# Editing an antibody Fv against a Bacteroidota thiamine-binding domain protein

## The starting design

The starting design was an antibody Fv modelled against a thiamine-binding protein domain-containing protein from Bacteroidota. All structures and binding effects described here came from computation, not measurement.

Target sequence: MEKQVTAEMSFFPVQTGDYKSEINKAIEIIRGFNLEYKIGLLSTTVRGDQTLIFKMVYKVFSSMDEQCKFVLSVKYSNLPL

Starting design: VH: QVQLVQSGAEVKKPGSSVKVSCKASGGSLSYQAVSWVRQAPGQGLEWMGWIVLSNGNTNYAQKFQGRVIITADESSNTAYMELNSLKSEDTAVYYCAKSGPRVDPDGTVSPFIALDIWGQGTMVTVSS VL: DIVLTQTPLSLPVSLGDQASISCRSSQSLDDEYGNTYLHWYLQKPGQSPKLLIYKVSNRASGVPDRFSGSGSGTDFTLKISRVEAEDLGVYFCSQVTLSQHITFGAGTKLELK

Computed backbone of the complex, before any changes:
């Protein structure tokens, strides 16, 4: 059951003085999933297999939960964008 | 200029296991995938699975699910493939090969496209 | 599983000939975003495979322009405009699925007549 999903992700670290470092850590996690992605000005868009997309998002949250306080906003689409 | 160097040839008995190593030099394998591909004598290529070294994520071909274990040690830039319950049909040359993301001109990073660097191969012979 | 069928399995040539190798897939390899992950490898006798063409038509670094790839959907072709001795060996097509599984064709042996 191979389905393609697009996720638009915005990671907002809070209660930290070096928020760019935390954002970079989140991006490095995304890089490890071998998915198509593009880092934009306000968000990172990621495309690929549905199962891998949800695993990637879970890993970003669970790994960064040990690093800082944050808000993670995600939009999912099944449209061929 | 990444180079992949594999461990030496092995002779194994049926029912045993083999573990082949694949060490990269001349560059990091972080965020790249290492695939294992085998070739029985006189036969074609058969993909077994891959691993991304930076996070240990794996993907296995259905045929090998349950018999192959692919691991990595990011600090030593080395991937490993272990094949269990060996049979004579597992006699083959085992290759590691890497693929990595490609950045398009618009900044999009694309996933694995191809196996661009291959190791020298490791002959594994399974006989009684 | 996606099956890649190569034809011919053996292709006898004289040096200087054109050569054409076909790879047909059991399913379309075109994705909704315009990508087609169909690749070609050459394995010379006694050597590891080497990437020749990626994503249908893009030559890998150092690959001469006498090699070209084309095709879409289920039908793909590798052409060599003038065969040289260093081109002899076995050519494999390969594809990558959305779930990132790799399969190979059975190979086409390019050999002297």
């Amino acid at each position: 059951m191979e389905k393609q999903v697009t996720a638009e992700m915005s990671f907002f670290p809070v209660q930290t003085g070096d928020y760019k470092s935390e954002i970079n850590k989140a991006i490095e996690i995304i890089r490890g999933f071998n998915l198509e992605y593009k880092i934009g000005l306000l968000s990172t868009t990621v495309r690929g297999d549905q199962t891998l997309i949800f695993k990637m998002v879970y890993k970003v949250f669970s790994s960064m939960d040990e690093q800082c306080k944050f808000v993670l906003s995600v939009k999912y689409s099944n449209l061929p964008l | 200029q990444v180079q992949l160097v594999q461990s030496g040839a092995e002779v194994k008995k049926p029912g045993s296991s083999v573990k082949v190593s694949c060490k990269a030099s001349g560059g990091s394998l972080s965020y790249q995938a290492v695939s294992w591909v085998r070739q029985a004598p006189g036969q074609g290529l058969e993909w077994m699975g891959w691993i991304v070294l930076s996070n240990g994520n794996t993907n296995y071909a259905q045929k090998f699910q349950g018999r192959v274990i692919i691991t990595a040690d990011e600090s030593s830039n080395t991937a490993y493939m272990e094949l269990n319950s060996l049979k004579s049909e597992d006699t083959a040359v085992y290759y590691c090969a890497k693929s990595g993301p490609r950045v398009d001109p618009d900044g999009t990073v694309s996933p694995f496209i191809a196996l661009d660097i291959w190791g020298q191969g490791t002959m594994v012979t399974v006989s009684s | 599983d996606i099956v890649l069928t190569q034809t011919p399995l053996s292709l006898p040539v004289s040096l200087g000939d054109q050569a054409s190798i076909s790879c047909r897939s059991s399913q379309s390899l075109d994705d909704e975003y315009g990508n087609t992950y169909l690749h070609w490898y050459l394995q010379k006798p006694g050597q590891s495979p080497k990437l020749l063409i990626y994503k249908v038509s893009n030559r890998a670094s150092g690959v001469p322009d006498r090699f070209s790839g084309s095709g879409s959907g289920t039908d793909f072709t590798l052409k060599i405009s003038r065969v040289e001795a260093e081109d002899l060996g076995v050519y494999f097509c390969s594809q990558v699925t959305l779930s990132q599984h790799i399969t190979f064709g059975a190979g086409t042996k390019l050999e002297l007549k």

Residues were numbered sequentially along each chain, not by an antibody scheme. VH Tyr31, Val52 and Asn55 lay against the target helix carrying Glu28, Arg31 and Gly32. CDR-H3 followed the target from Asn34 to Lys38, with a backbone hydrogen bond between VH Val109 and target Tyr37. CDR-L1 covered target Gln4, Arg47, Pro80 and Leu81, while CDR-L3 reached Glu2, Gln4, Asn34 and Leu52. Each new design was compared with the best one so far, called the working design.

## Design 1: VH P101E and VL Y33W

The predicted effect of VH P101E with VL Y33W was improved target engagement relative to the starting design. VH Pro101 had made no stable contact, whereas glutamate formed a salt bridge with target Arg31. The larger ring of VL Trp33 kept the tyrosine's contacts with target Gln4, Arg47 and Pro80, gave up Leu81, and added Val5 and Gly48. Charge pairing and broader packing may each have helped. Both edits were carried forward.

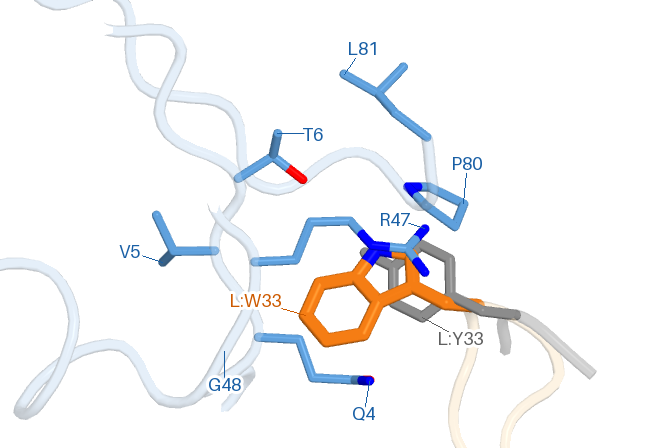
VL Y33W near target Gln4, Val5, Arg47, Gly48 and Pro80, with the old side chain gray, the new one orange and target residues blue. These views use one predicted model apiece and draw its polar contacts as dashes; the text goes by what most predictions agree on, which may be fewer bonds.

## Design 2: VH V109A and VL N35Y

When introduced into the working design, VH V109A and VL N35Y impaired predicted binding. VH Ala109 preserved the backbone bond and packing with target Tyr37, though alanine offers less nonpolar surface. VL Tyr35 rested against target Glu36 without the hydrogen bond that asparagine had made. Either change could have outweighed the hydrogen bonds gained elsewhere, and neither was kept.

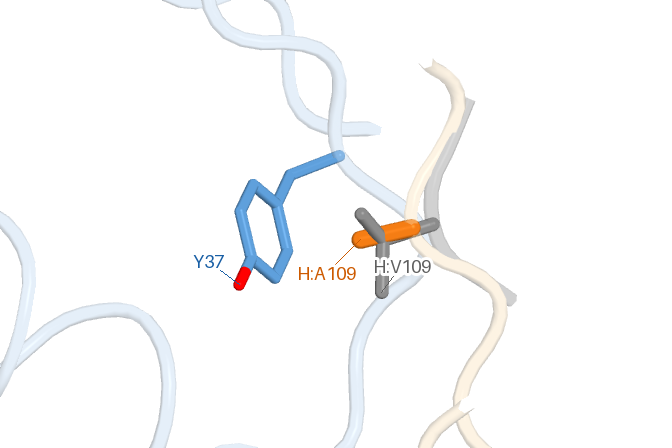
VH V109A beside target Tyr37.

## Design 3: VH P111S, VL D31N and VL E32R

With VH P111S, VL D31N and VL E32R present, the binder's hold was expected to tighten. VL Glu32 had simply lain against target Gln4 and Pro80; arginine added hydrogen bonds with Gln4 and the Asn78 backbone, and also reached Leu79. VL residue 31 still only grazed target Gln4, and VH Ser111 kept just Asn34 of the proline's target contacts. The long, hydrogen-bond-donating arginine seemed the likeliest contributor, although it was not tested alone. All three edits were retained.

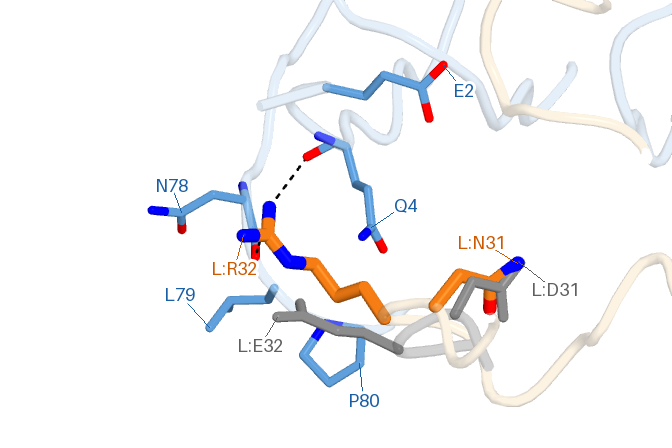
VL E32R and D31N with target Gln4, Asn78, Leu79 and Pro80.

## Design 4: VH E101S and VL T97Y

Modelled engagement with VH E101S and VL T97Y was reduced relative to the working design. VL Tyr97 gained a hydrogen bond to target Gln4, where threonine had only brushed Glu2. However, the short, neutral VH Ser101 lost both the salt bridge to target Arg31 and a hydrogen bond to target Tyr37. That loss probably dominated, and the pair was discarded.

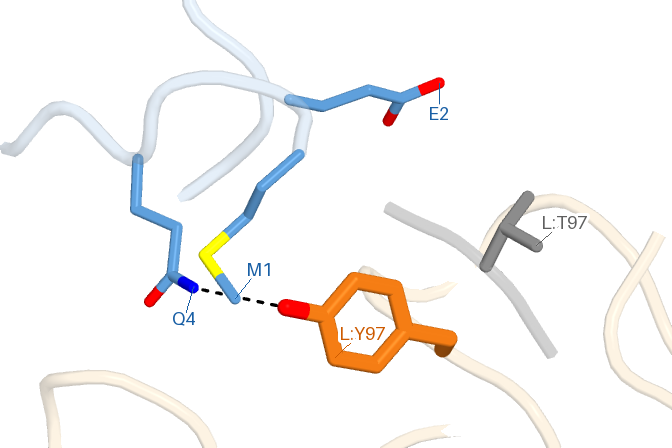
VL T97Y near target Met1, Glu2 and Gln4.

## Design 5: VH V109I and VL S99K

Introducing VH V109I and VL S99K improved computed binding. VL Lys99 exchanged the serine's hydrogen bonds to target Glu2 for a salt bridge with Asp49, placing a positive charge at an acidic patch. VH Ile109 bonded to and packed against target Ile39 instead of Tyr37. It returned to Tyr37 in later models, so that shift was an uncertain explanation. Both edits entered the working design.

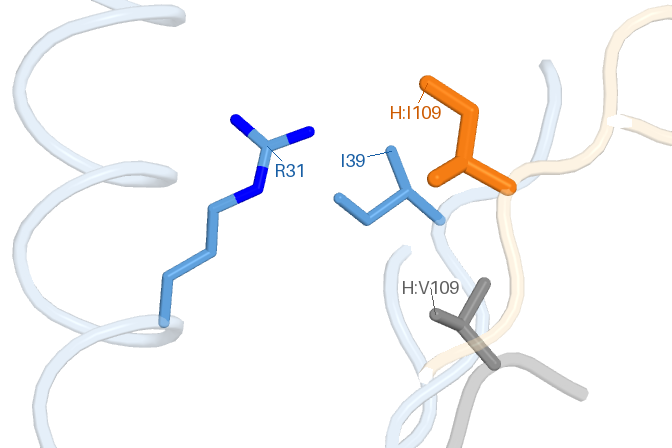
VH V109I with target Arg31 and Ile39, the old binder laid onto the new pose.

## Design 6: VH I113L and VL N35H

Provided VH I113L and VL N35H were both present, the hold on the target was predicted to tighten. VL His35 kept the asparagine's hydrogen bond to target Glu36 and added packing, as a compact polar ring can. VH residue 113 moved from target Glu36 to Asn34, while VH Thr108 and Phe112 settled against Glu36. A closer fit around this glutamate may have explained the gain, and both edits were kept.

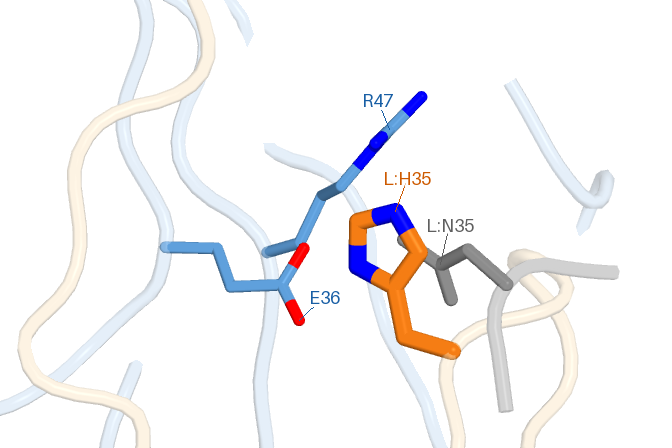
VL N35H beside target Glu36 and Arg47.

## Design 7: VL R32L and VL H35W

The computed effect of VL R32L with VL H35W was reduced engagement. VL Leu32 lost the arginine's hydrogen bonds to target Gln4 and Asn78 and scarcely reached Pro80. The bulkier VL Trp35 left target Glu36 for Gly48, and neighbouring VL Trp33 lost a hydrogen bond to target Thr6. Nonpolar surface apparently could not replace these polar contacts, so the working design stood.

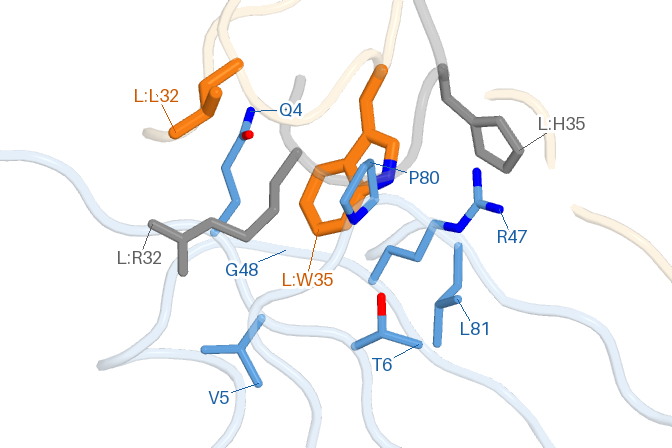
VL R32L and H35W near target Gln4, Thr6, Gly48 and Pro80, the old binder superposed on the new pose.

## Design 8: VH G107S and VH S110N

Once introduced, VH G107S and VH S110N weakened modelled binding. VH Ser107 made fuller contact with target Lys38 than glycine had. VH Asn110 stayed against target Glu36 but lost the serine's hydrogen bond to the target Leu35 backbone. The cost may have come from that bond or from losing glycine's flexibility in the loop. Neither edit was retained.

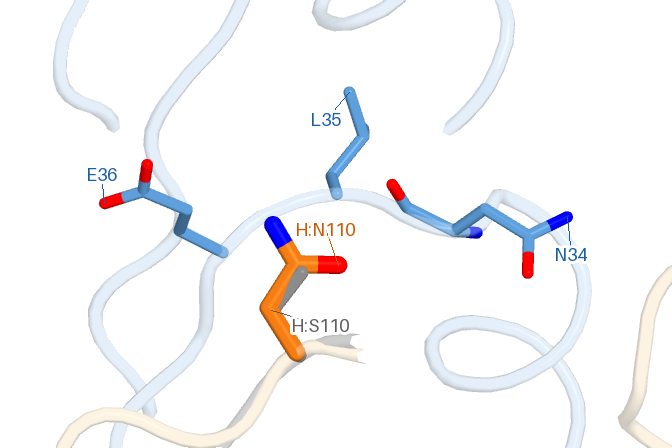
VH S110N alongside target Asn34, Leu35 and Glu36.

## Design 9: VH T108L and VL W33Y

With VH T108L and VL W33Y in place, the hold was expected to loosen. Restoring tyrosine at VL 33 left only target Pro80 in contact, removing the packing on Gln4, Val5, Arg47 and Gly48 and the bond to Thr6. VH Leu108 shifted from target Glu36 to Lys38 and Leu41. The result agreed with design 1 in suggesting a preference for tryptophan, though neither design isolated it. Both edits were dropped.

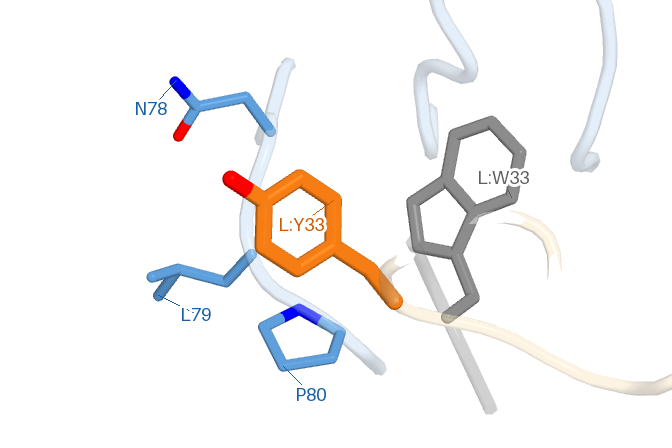
VL W33Y with target Asn78, Leu79 and Pro80, the old binder overlaid on the new pose.

## Design 10: VL N31S and VL Y37I

Predicted engagement with VL N31S and VL Y37I was comparable to that of the working design. VL residue 31 remained peripheral. VL Ile37 lost the tyrosine's hydrogen bond and most of its contact with target Glu36, while VL His35 gained a bond to target Arg47 that may have compensated. The working design was unchanged.

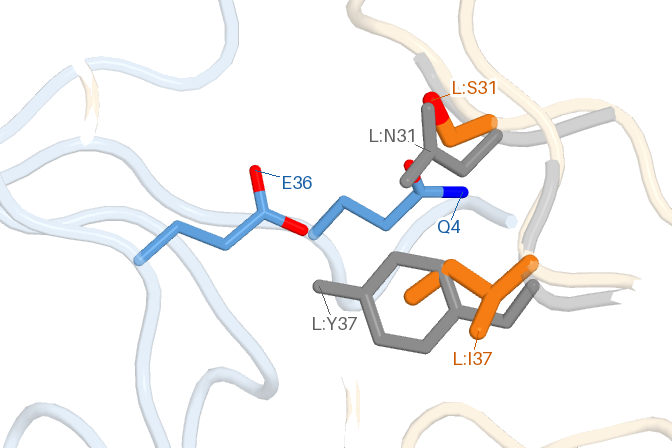
VL Y37I and N31S near target Gln4 and Glu36.

## Design 11: VH F112I and VL L98V

When placed in this binder, VH F112I and VL L98V impaired predicted binding. VH Ile112 lost the aromatic ring's contact with target Glu36, and VL Val98 kept target Gln4 and Asp49 but no longer reached Glu2. VH Thr108 and Leu113 also lost packing. The smaller, beta-branched side chains appeared to fill the interface less well and were not adopted.

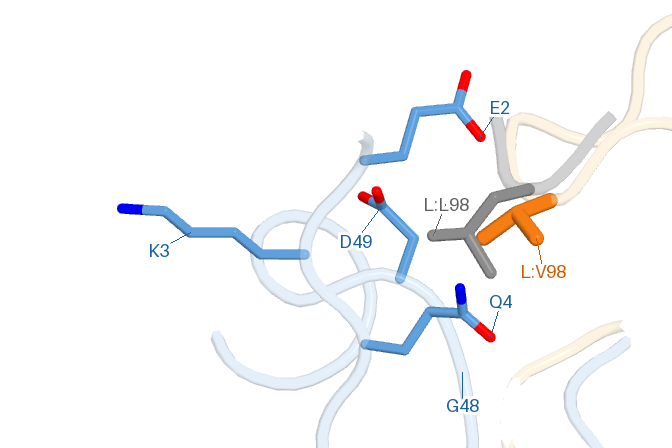
VL L98V among target Glu2, Gln4 and Asp49.

## Design 12: VH G107Y, VH I109V and VH F112N

Given VH G107Y, I109V and F112N together, the modelled hold loosened. Neither VH Tyr107 nor VH Asn112 found a lasting partner, and VH Val109 paired with target Ile39 instead of Tyr37. Target Glu36 lost its packing with VH residues 108, 110 and 112, and VH Asp106 lost its backbone bond to target Lys38. This suggested a less favorable seating of CDR-H3, and the edits were set aside.

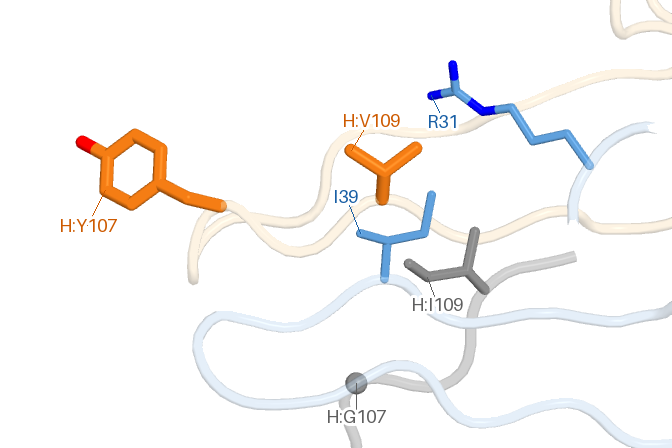
VH I109V and G107Y with target Arg31 and Ile39, the old binder laid onto the new pose.

## Design 13: VH Y31F and VH S111V

The predicted effect of VH Y31F with VH S111V was greatly reduced engagement. VH Phe31 still lay against target Glu28 and Arg31 but lacked the hydroxyl to bond with Glu28. VH Val111 touched target Asn34, where serine had made no stable contact, and VH Phe112 came away from target Glu36. Both losses plausibly mattered, though the contacts did not clearly explain so large a drop. The pair was rejected.

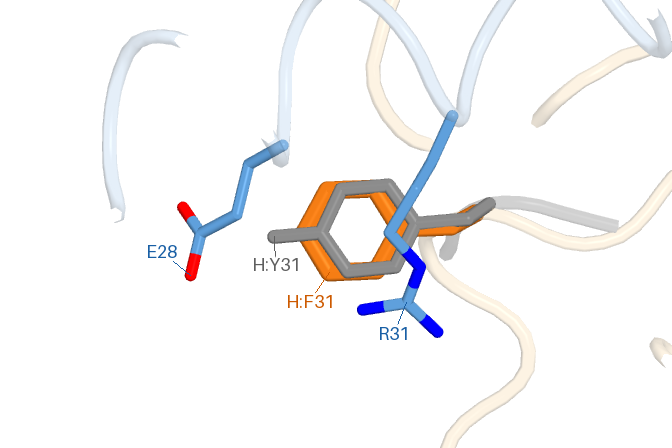
VH Y31F beside target Glu28 and Arg31.

## Design 14: VH D106S and VL H35G

Introducing VH D106S and VL H35G had little effect on computed binding. VH Ser106 kept the bond to target Lys38, which ran through the binder's backbone. VL Gly35 lost target Glu36 and VL Arg32 lost target Gln4, but new hydrogen bonds from VL Asn31 to target Gln4 and from VH Ser111 to target Asn34 may have offset this. The edits were not carried forward.

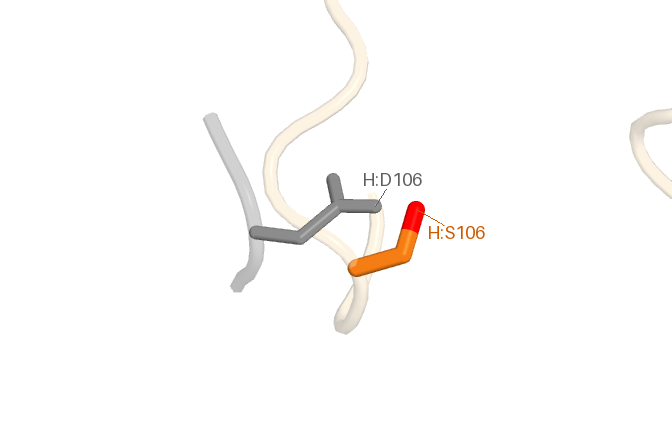
VH D106S, with no target residue close enough to be drawn.

## Design 15: VH T108F and VL K99M

With VH T108F and VL K99M present, the binder's hold was expected to stay about the same. VH Phe108 extended beyond target Glu36 to Tyr37, Lys38, Thr45 and Arg47, and VH Asp106 gained a salt bridge to Arg47. VL Met99 gave up target Glu2 and the Asp49 salt bridge, lying against Asp49, Thr51 and Leu52. Gains and losses may have cancelled, and the working design was kept.

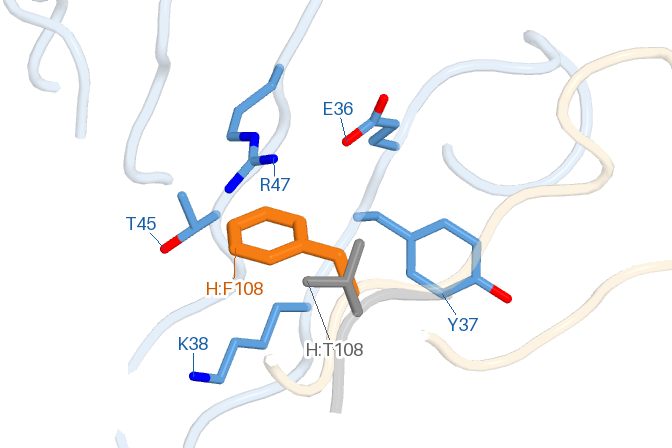
VH T108F with target Glu36, Tyr37, Lys38, Thr45 and Arg47.

## The resulting design and the target's preferences

Design 6 was the best overall, with a confidently modelled interface and far better predicted binding than the start. It carried VH P101E, V109I, P111S and I113L, and VL D31N, E32R, Y33W, N35H and S99K.

Final design: VH: QVQLVQSGAEVKKPGSSVKVSCKASGGSLSYQAVSWVRQAPGQGLEWMGWIVLSNGNTNYAQKFQGRVIITADESSNTAYMELNSLKSEDTAVYYCAKSGERVDPDGTISSFLALDIWGQGTMVTVSS VL: DIVLTQTPLSLPVSLGDQASISCRSSQSLDNRWGHTYLHWYLQKPGQSPKLLIYKVSNRASGVPDRFSGSGSGTDFTLKISRVEAEDLGVYFCSQVTLKQHITFGAGTKLELK

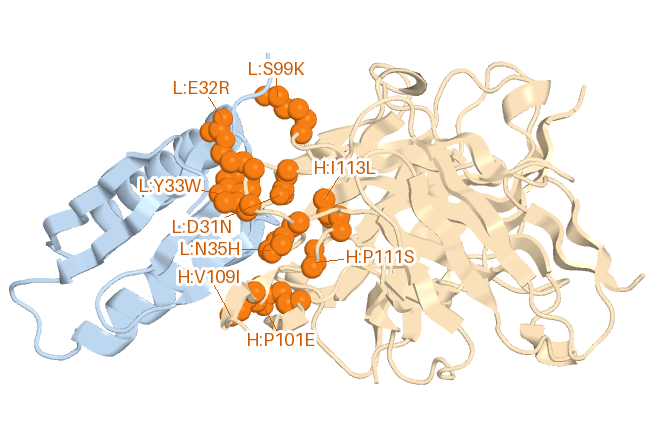
The final complex, with the target pale blue, the binder pale orange and side chains that differ from the start as orange spheres.

Because edits always came in groups, preferences at single positions remained inferences. At the target helix, the predictions favored a hydroxyl-bearing ring at VH 31 for Glu28 and an acidic side chain at VH 101 for Arg31. Along target Leu35 to Tyr37, they favored isoleucine at VH 109, a small hydroxyl at VH 110 and an aromatic ring at VH 112. Around the target's two ends and Arg47 to Asp49, they favored VL Arg32 for hydrogen bonding, VL Trp33 and Leu98 for packing and, less certainly, VL Lys99 for charge pairing.

Some substitutions at VH 106 and 108 and VL 31, 35, 37 and 99 were tolerated when other contacts formed, but extra contacts alone did not ensure a gain. The predictions argued against removing the polar groups facing the target helix, shrinking the main packing residues, or placing large aromatics at VL 35.